# Side-chain swaps in a nanobody against a pentapeptide repeat protein

A loop histidine lay at the centre of the site on the target, a pentapeptide repeat-containing protein from Flavobacteriaceae. The binder was a 112-residue nanobody. All structures and outcomes described here were computed, and none was tested experimentally.

Target sequence: MNDSENKTISEFISAYKNGQRKFANWNFNEDNSVEGLDLQNIHFEECFLFLNLRNTNLANAKFITCNIKTADFRGANMTNAIIKNCRVEGVMFKGAITDQLVFKENYCHSTTVGQDDFETFFKETDID

Starting nanobody: EVQLVESGGGLVQAGGSLRLSCVASGITLSKSINAWYRQPPGNERDWVATILRSRLTYADSVKGRFTVSRDNAKNTLYLQMNSLEPEDTATYYCWDDANRIWGQGTLVTVSS

A model of the two together, with the target as the first chain:
Amino acid sequence: MNDSENKTISEFISAYKNGQRKFANWNFNEDNSVEGLDLQNIHFEECFLFLNLRNTNLANAKFITCNIKTADFRGANMTNAIIKNCRVEGVMFKGAITDQLVFKENYCHSTTVGQDDFETFFKETDID
Amino acid sequence: EVQLVESGGGLVQAGGSLRLSCVASGITLSKSINAWYRQPPGNERDWVATILRSRLTYADSVKGRFTVSRDNAKNTLYLQMNSLEPEDTATYYCWDDANRIWGQGTLVTVSS
Repeated sequence: MNDSENKTISEFISAYKNGQRKFANWNFNEDNSVEGLDLQNIHFEECFLFLNLRNTNLANAKFITCNIKTADFRGANMTNAIIKNCRVEGVMFKGAITDQLVFKENYCHSTTVGQDDFETFFKETDID
Repeated sequence: EVQLVESGGGLVQAGGSLRLSCVASGITLSKSINAWYRQPPGNERDWVATILRSRLTYADSVKGRFTVSRDNAKNTLYLQMNSLEPEDTATYYCWDDANRIWGQGTLVTVSS
């Protein structure tokens, strides 16, 4: 059993249910999903979040200094969310509610991307 | 079908130049962030260059020697490589971020 680099999704969900909102240095791999859960007001800091976040309630969530590459936010409620100082290669937002989402000082393939880039290149990924 | 196809690799002497091409089909490169990566033999893929609209960024090891560009009419990404060094030997890959797709790669070998 080698889980030294990741905490389990079950431990995460239990912590949130018990009132924890700030999660620092948590790492999730591609086998993990929180699809459809209510995770409003959550604050991830210095995390690796290779996660299925489809249809999740992430209102007021903060992603600060995280690696969120390939994270799947499709259909999520991200009203007032903040994504700052994150690695954002391949993230998906189709169908997400992004009202007042702050997207600043993020990095995509070692290039700094901000709010204008979110509107042009990230918000509309997977548009039919 | 959706794909990226790199070409233009080959054997070149140190100090020489090559121009790599990455032709996209089934997707539109200009609607995305595009990048070149390279994988030296036996090593991890390393970032080389990114093009985002008119912004160009480069790894320190290639700055001043390599130039990324895109011809939107031909839906083709380019990497112009000048002043090549043996350390530039690698398989070069293009990437399209919006579609999360790699090309198959093109081998560049720089001999001393």

Numbering ran sequentially along each chain, without an antibody scheme. Target H109 was surrounded by binder A35, Y37, W47, T50, W95 and D97. Each mutant carried swaps in the binder and was compared with the working design, the best up to that point.

## CDR1 and its neighbours

In I33->L/T50->Q, the original CDR1 isoleucine lay against target C108, F121 and F122, while the CDR2 threonine touched target T111 and hydrogen-bonded to the H109 backbone. Introduced into the working design, the pair was predicted to impair binding severely. No reliable complex emerged. Both sites may have favored β-branched side chains, but the swaps were not separated.

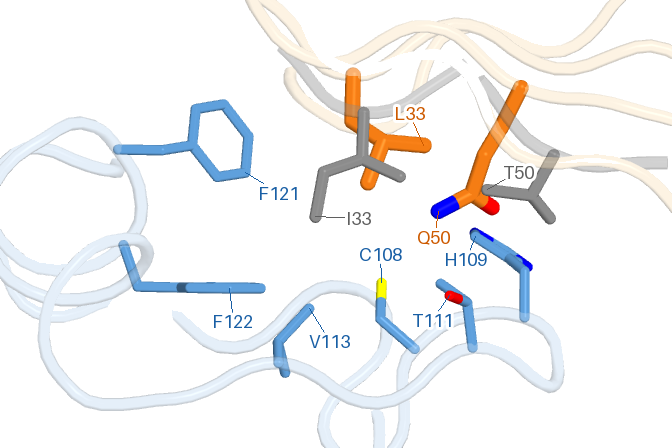
I33->L/T50->Q near target H109 and F121, with old side chains gray, new ones orange and target residues blue. The close-ups each come from a single predicted structure, whose polar contacts are dashed; the description keeps to bonds found in a majority of the models.

S32->G/I33->L/R100->K changed the same isoleucine, a serine that grazed target F121, and a CDR3 arginine resting on target T70, G90 and M92. This mutant was expected to bind less tightly than the working design. Its placement was uncertain. The recurring leucine was a possible cause, though never isolated.

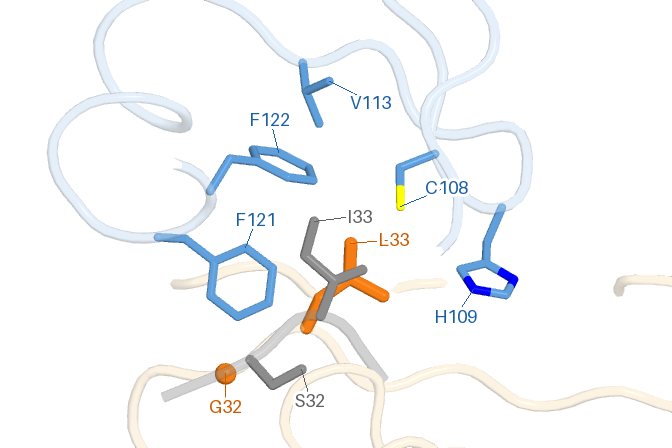
I33->L and S32->G near target C108, F121 and F122.

I33->P/R55->L/D97->N replaced the isoleucine and two charged residues. In CDR2, R55 formed a salt bridge with target D117 and a hydrogen bond to the T112 backbone; in CDR3, D97 hydrogen-bonded to target H109 and the G90 backbone. Taken as a whole, the mutant seemed likely, by prediction, to bind far less tightly. It had no dependable binding mode, perhaps because proline distorted CDR1 or because polar contacts were lost.

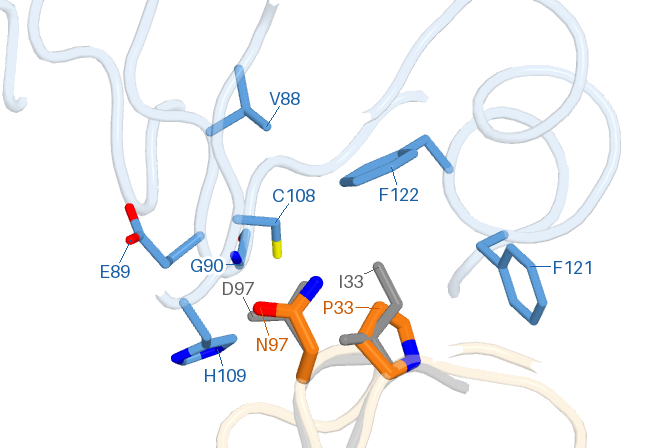
D97->N and I33->P, laid onto the earlier design's pose, near target G90, H109 and F121.

## CDR2 and the histidine pocket

L52->V shortened a CDR2 leucine that contacted target D117 and F121. Once the swap was made, the modelled binder bound more tightly, and this became the working design. V52 lay against target T111 and F121, and binder R53 gained a salt bridge with target D117. The smaller side chain plausibly gave the arginine access to that carboxylate.

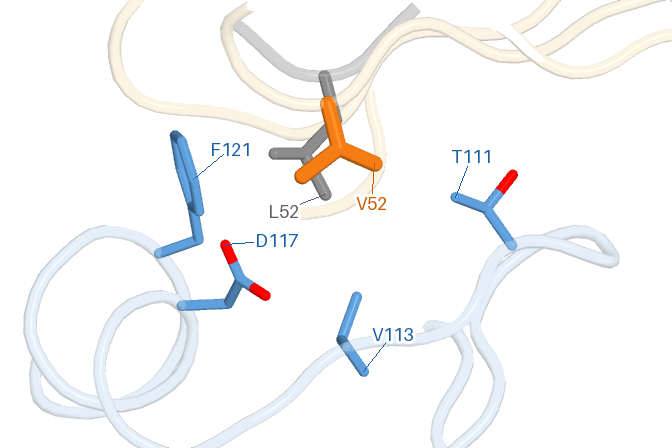
L52->V among target T111, D117 and F121.

D97->Q replaced the aspartate that met target E89, G90 and H109. Placed in the working design, it sharply reduced predicted binding. No trustworthy contacts could be assigned. A longer, neutral amide probably could not reproduce the carboxylate's hydrogen bonds.

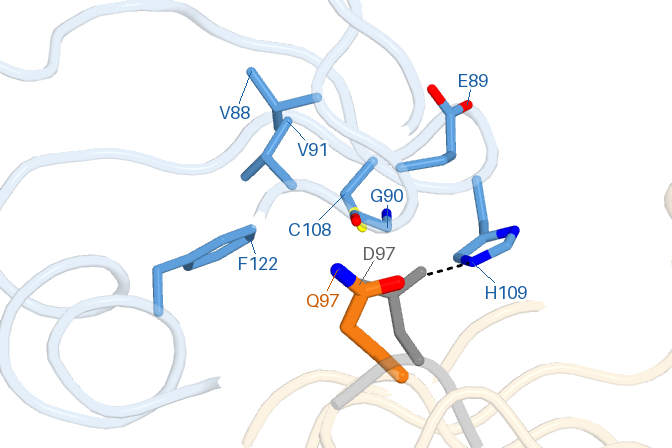
D97->Q beside target E89, G90 and H109.

I33->T/R53->K altered the isoleucine facing target F121 and F122 and the CDR2 arginine that engaged target D117, T120 and F121. The mutant was expected to bind far less tightly than the working design. Its position was unresolved. A hydroxyl may have been unwelcome beside the phenylalanines, although the lysine's share was unknown.

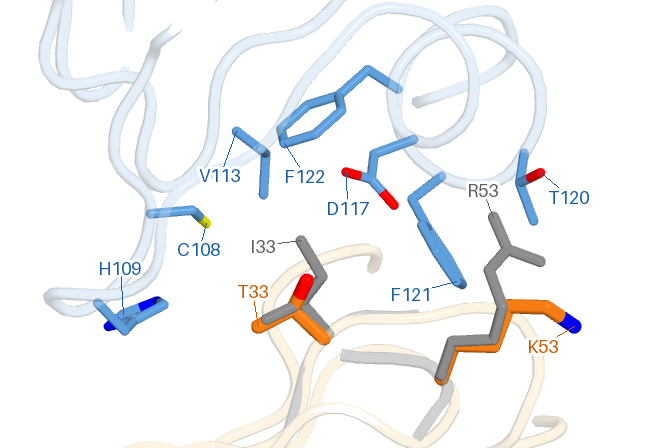
I33->T/R53->K, laid onto the earlier design's pose, near target D117, F121 and F122.

D97->Y put an aromatic ring where the aspartate had bonded to target G90 and H109. Taken alone, the swap was computed to weaken binding greatly. No convincing complex formed, suggesting that the ring could neither fit nor replace those bonds.

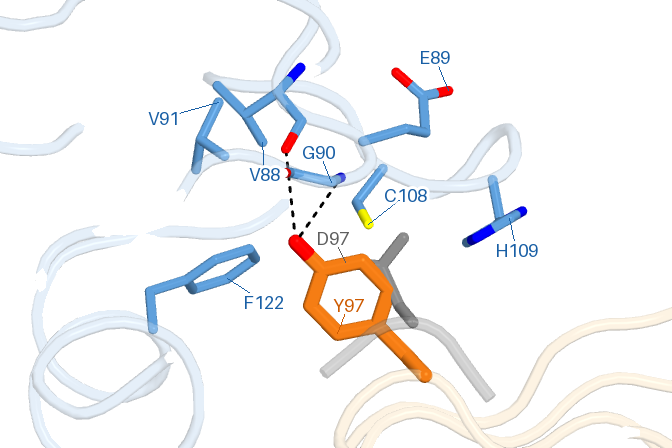
D97->Y beside target G90, H109 and F122.

## Around the target's helical edge

K31->I changed a CDR1 lysine that only brushed target T120 and F121. With the swap in place, the binder was predicted to bind more loosely. I31 was just as peripheral, so the contacts did not explain the result.

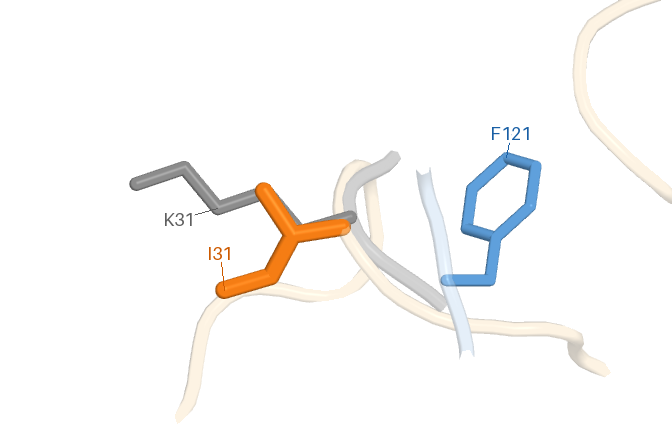
K31->I near target F121.

R55->H replaced the arginine that reached target D117 and the T112 backbone. Swapped into the working design, histidine impaired modelled binding. H55 made no persistent contact, although binder R53 gained a hydrogen bond to the target D116 backbone. Histidine was probably too short and too weakly charged to substitute.

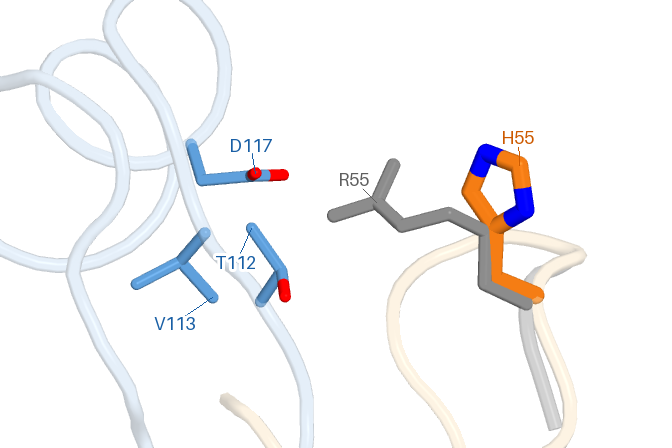
R55->H near target T112 and D117.

S32->A/D97->L changed the serine at the fringe of target F121 and the aspartate bonded to target G90 and H109. This mutant was expected to bind much less tightly than the working design. It could not be placed reliably. Leucine's inability to form side-chain hydrogen bonds was the likelier cause, given the single swaps at that position.

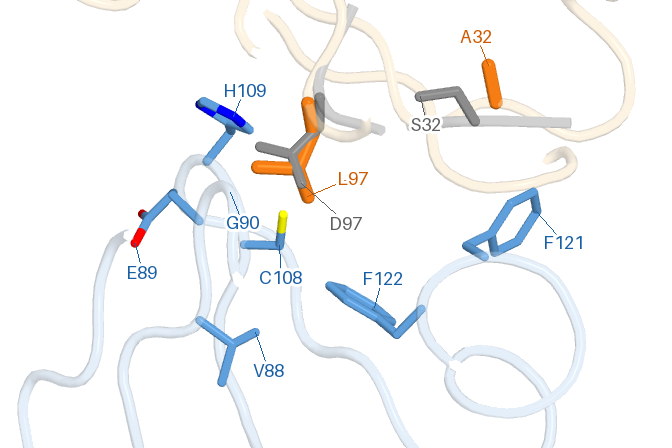
S32->A/D97->L, laid onto the earlier design's pose, near target G90, H109 and F121.

R55->G removed the side chain that linked target T112 and D117. On its own, the swap was predicted to leave binding far weaker. No settled arrangement was found. As with histidine, the salt bridge was presumably missed, and glycine may also have loosened CDR2.

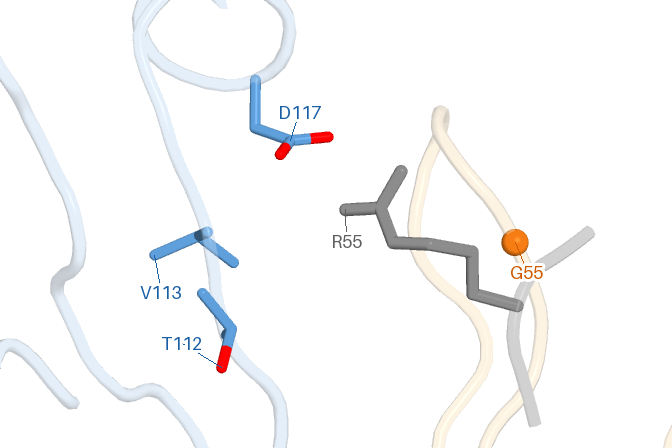
R55->G near target T112, V113 and D117.

## CDR3 and the rim of the site

R100->E reversed the charge of a residue then lying against target G90 and M92. Once it carried glutamate, the modelled binder bound far more loosely. Its orientation was undetermined. Repulsion from this acidic target offered one explanation, and loss of arginine's long packing surface another.

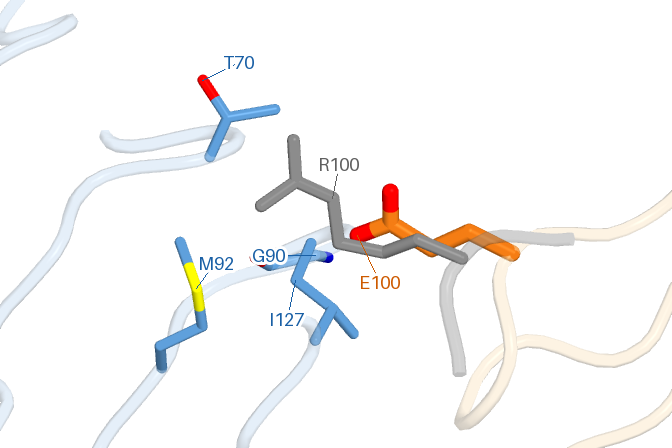
R100->E near target T70, G90 and M92.

In R53->K/N99->K, the arginine had paired with target D117, hydrogen-bonded to T120 and touched F121, while the CDR3 asparagine skimmed target I127. Introduced together, the swaps boosted predicted binding, and both entered the working design. K53 rested on target T120 and F121, and K99 hydrogen-bonded to the backbone of target D126 and D128. Reaching this acidic tail may have outweighed the lost arginine bonds, but neither swap was tested alone.

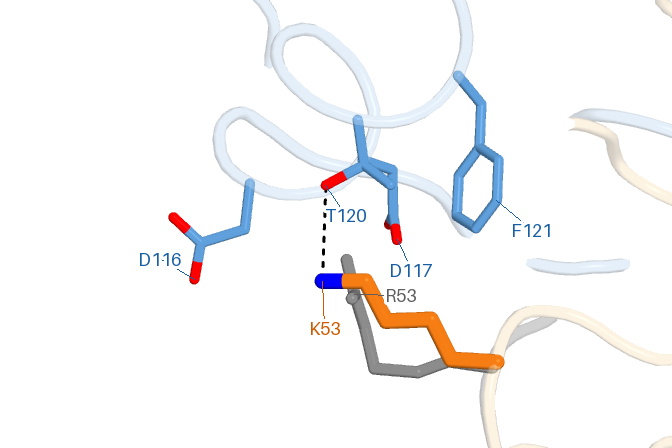
R53->K near target D117, T120 and F121.

D97->K placed a positive charge where the aspartate had bonded to target G90 and H109. The mutant was expected to bind far less tightly than the working design. No credible complex resulted, probably because lysine was too long and could not accept hydrogen bonds.

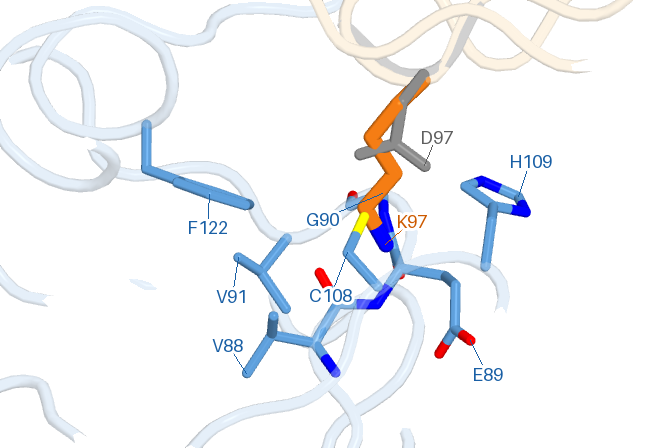
D97->K, laid onto the earlier design's pose, beside target E89, G90 and H109.

## The pocket walls and the aromatic patch

W95->H shrank the CDR3 ring that both contacted and hydrogen-bonded to target H109. Taken alone, the swap was computed to make binding much weaker. The interface was poorly defined. With its surroundings unchanged, the smaller ring may have left the pocket underfilled.

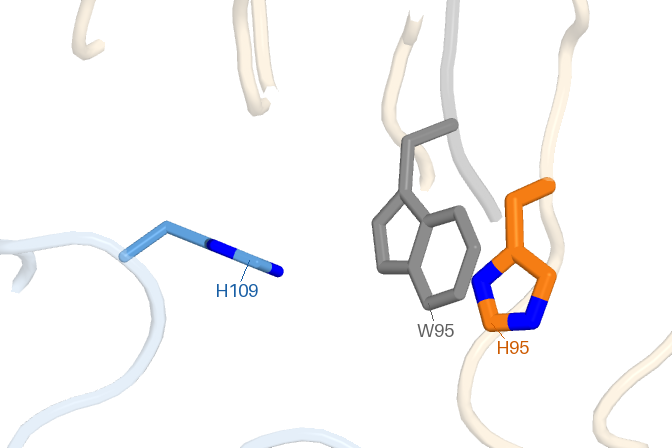
W95->H beside target H109.

S30->K/A98->R lengthened two marginal residues, a CDR1 serine near target F121 and a CDR3 alanine near target T125, D126 and I127. With both swaps made, the binder was predicted to bind far more loosely. K30 only grazed target F121, and R98 only grazed target F121, E124 and D126. The arginine may have lacked room to settle, though these contacts did not establish a cause.

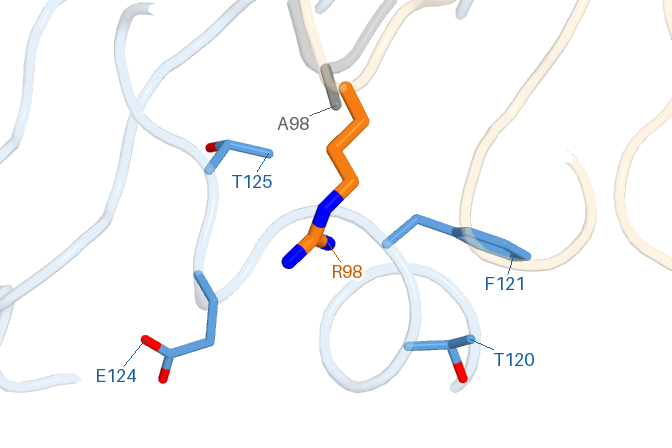
A98->R near target F121, E124 and T125.

T50->I replaced the threonine that touched target T111 and bonded to the H109 backbone. Put into the working design, isoleucine severely impaired computed binding. No firm placement was obtained. The position probably required a small side chain with a hydroxyl, which the earlier glutamine also lacked.

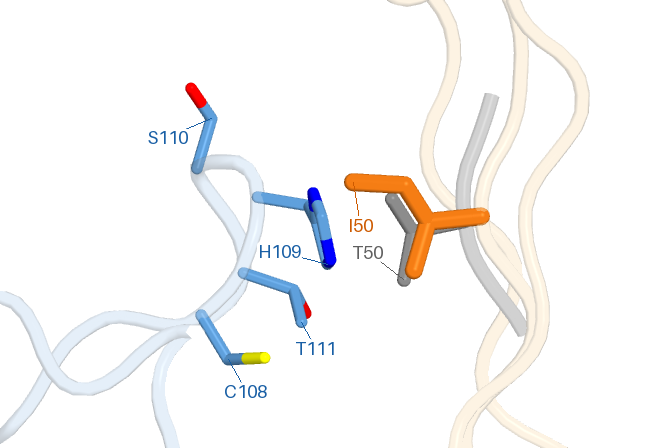
T50->I beside target H109, S110 and T111.

R55->T/K99->R/R100->P changed three basic residues. R55 held target T112 and D117, K99 bonded to the target's tail, and R100 now bonded to the target G90 backbone while touching T70, M92 and I127. Taken together, the swaps were predicted to weaken binding greatly. New contacts could not be read with confidence. Losing either arginine might have sufficed, judging from the single swaps.

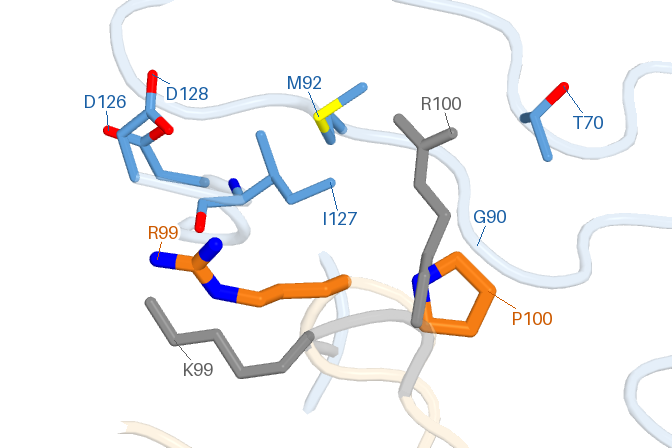
K99->R and R100->P, laid onto the earlier design's pose, near target G90, M92 and D126.

S30->K/W95->H/A98->R combined earlier swaps at the serine near target F121, the tryptophan on target H109 and the alanine near the target's tail. The mutant was expected to bind more tightly than the working design, and replaced it. R98 now hydrogen-bonded to the target V91 backbone and lay against F121 and F122. H95 touched target H109 without a hydrogen bond, binder D97 gained contact with target C108, and K30 stayed peripheral. Binder K99 and R100 lost their backbone bonds to target D126 and G90, respectively. Since both component mutants had fared badly, the smaller H95 plausibly opened room for R98, although a role for K30 was not excluded.

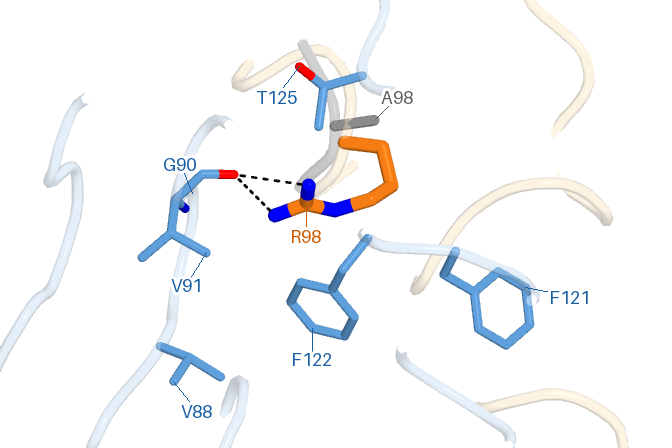
A98->R among target V91, F121 and F122.

## The complete interface

The best design carried S30->K/L52->V/R53->K/W95->H/A98->R/N99->K and was predicted to bind far better than the starting nanobody. Its interface was modelled with confidence and included a salt bridge from binder K53 to target D116.

Final nanobody: EVQLVESGGGLVQAGGSLRLSCVASGITLKKSINAWYRQPPGNERDWVATIVKSRLTYADSVKGRFTVSRDNAKNTLYLQMNSLEPEDTATYYCHDDRKRIWGQGTLVTVSS

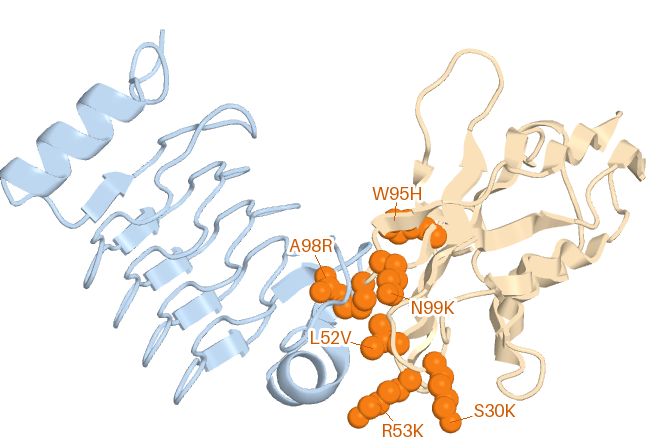
The final complex, with the target pale blue, the binder pale orange and side chains that differ from the start as orange spheres.

The predictions favored a binder that enclosed target H109 with close-fitting, hydrogen-bonding side chains: a small hydroxyl-bearing residue at position 50 and a short carboxylate at 97. Binder A35, framework Y37 and W47, and T57 on neighbouring target T111 completed this region but were never varied. Target F121 was best met by compact hydrophobic residues, binder I33 and V52, although I33 was changed only alongside other positions. Arginine was preferred at 55, reaching target T112 and D117, and at 100, lying across target G90 and M92. Lysines at 53 and 99 were favored as a pair.

The predictions disfavored neutral, bulky or basic replacements for binder D97, isoleucine at 31 or 50, shorter residues at 55 and an acid at 100. Added positive charge was not sufficient in itself: arginine at 98, introduced with K30, settled against the target's phenylalanines only when position 95 held the smaller histidine, so these swaps were favored only as a set.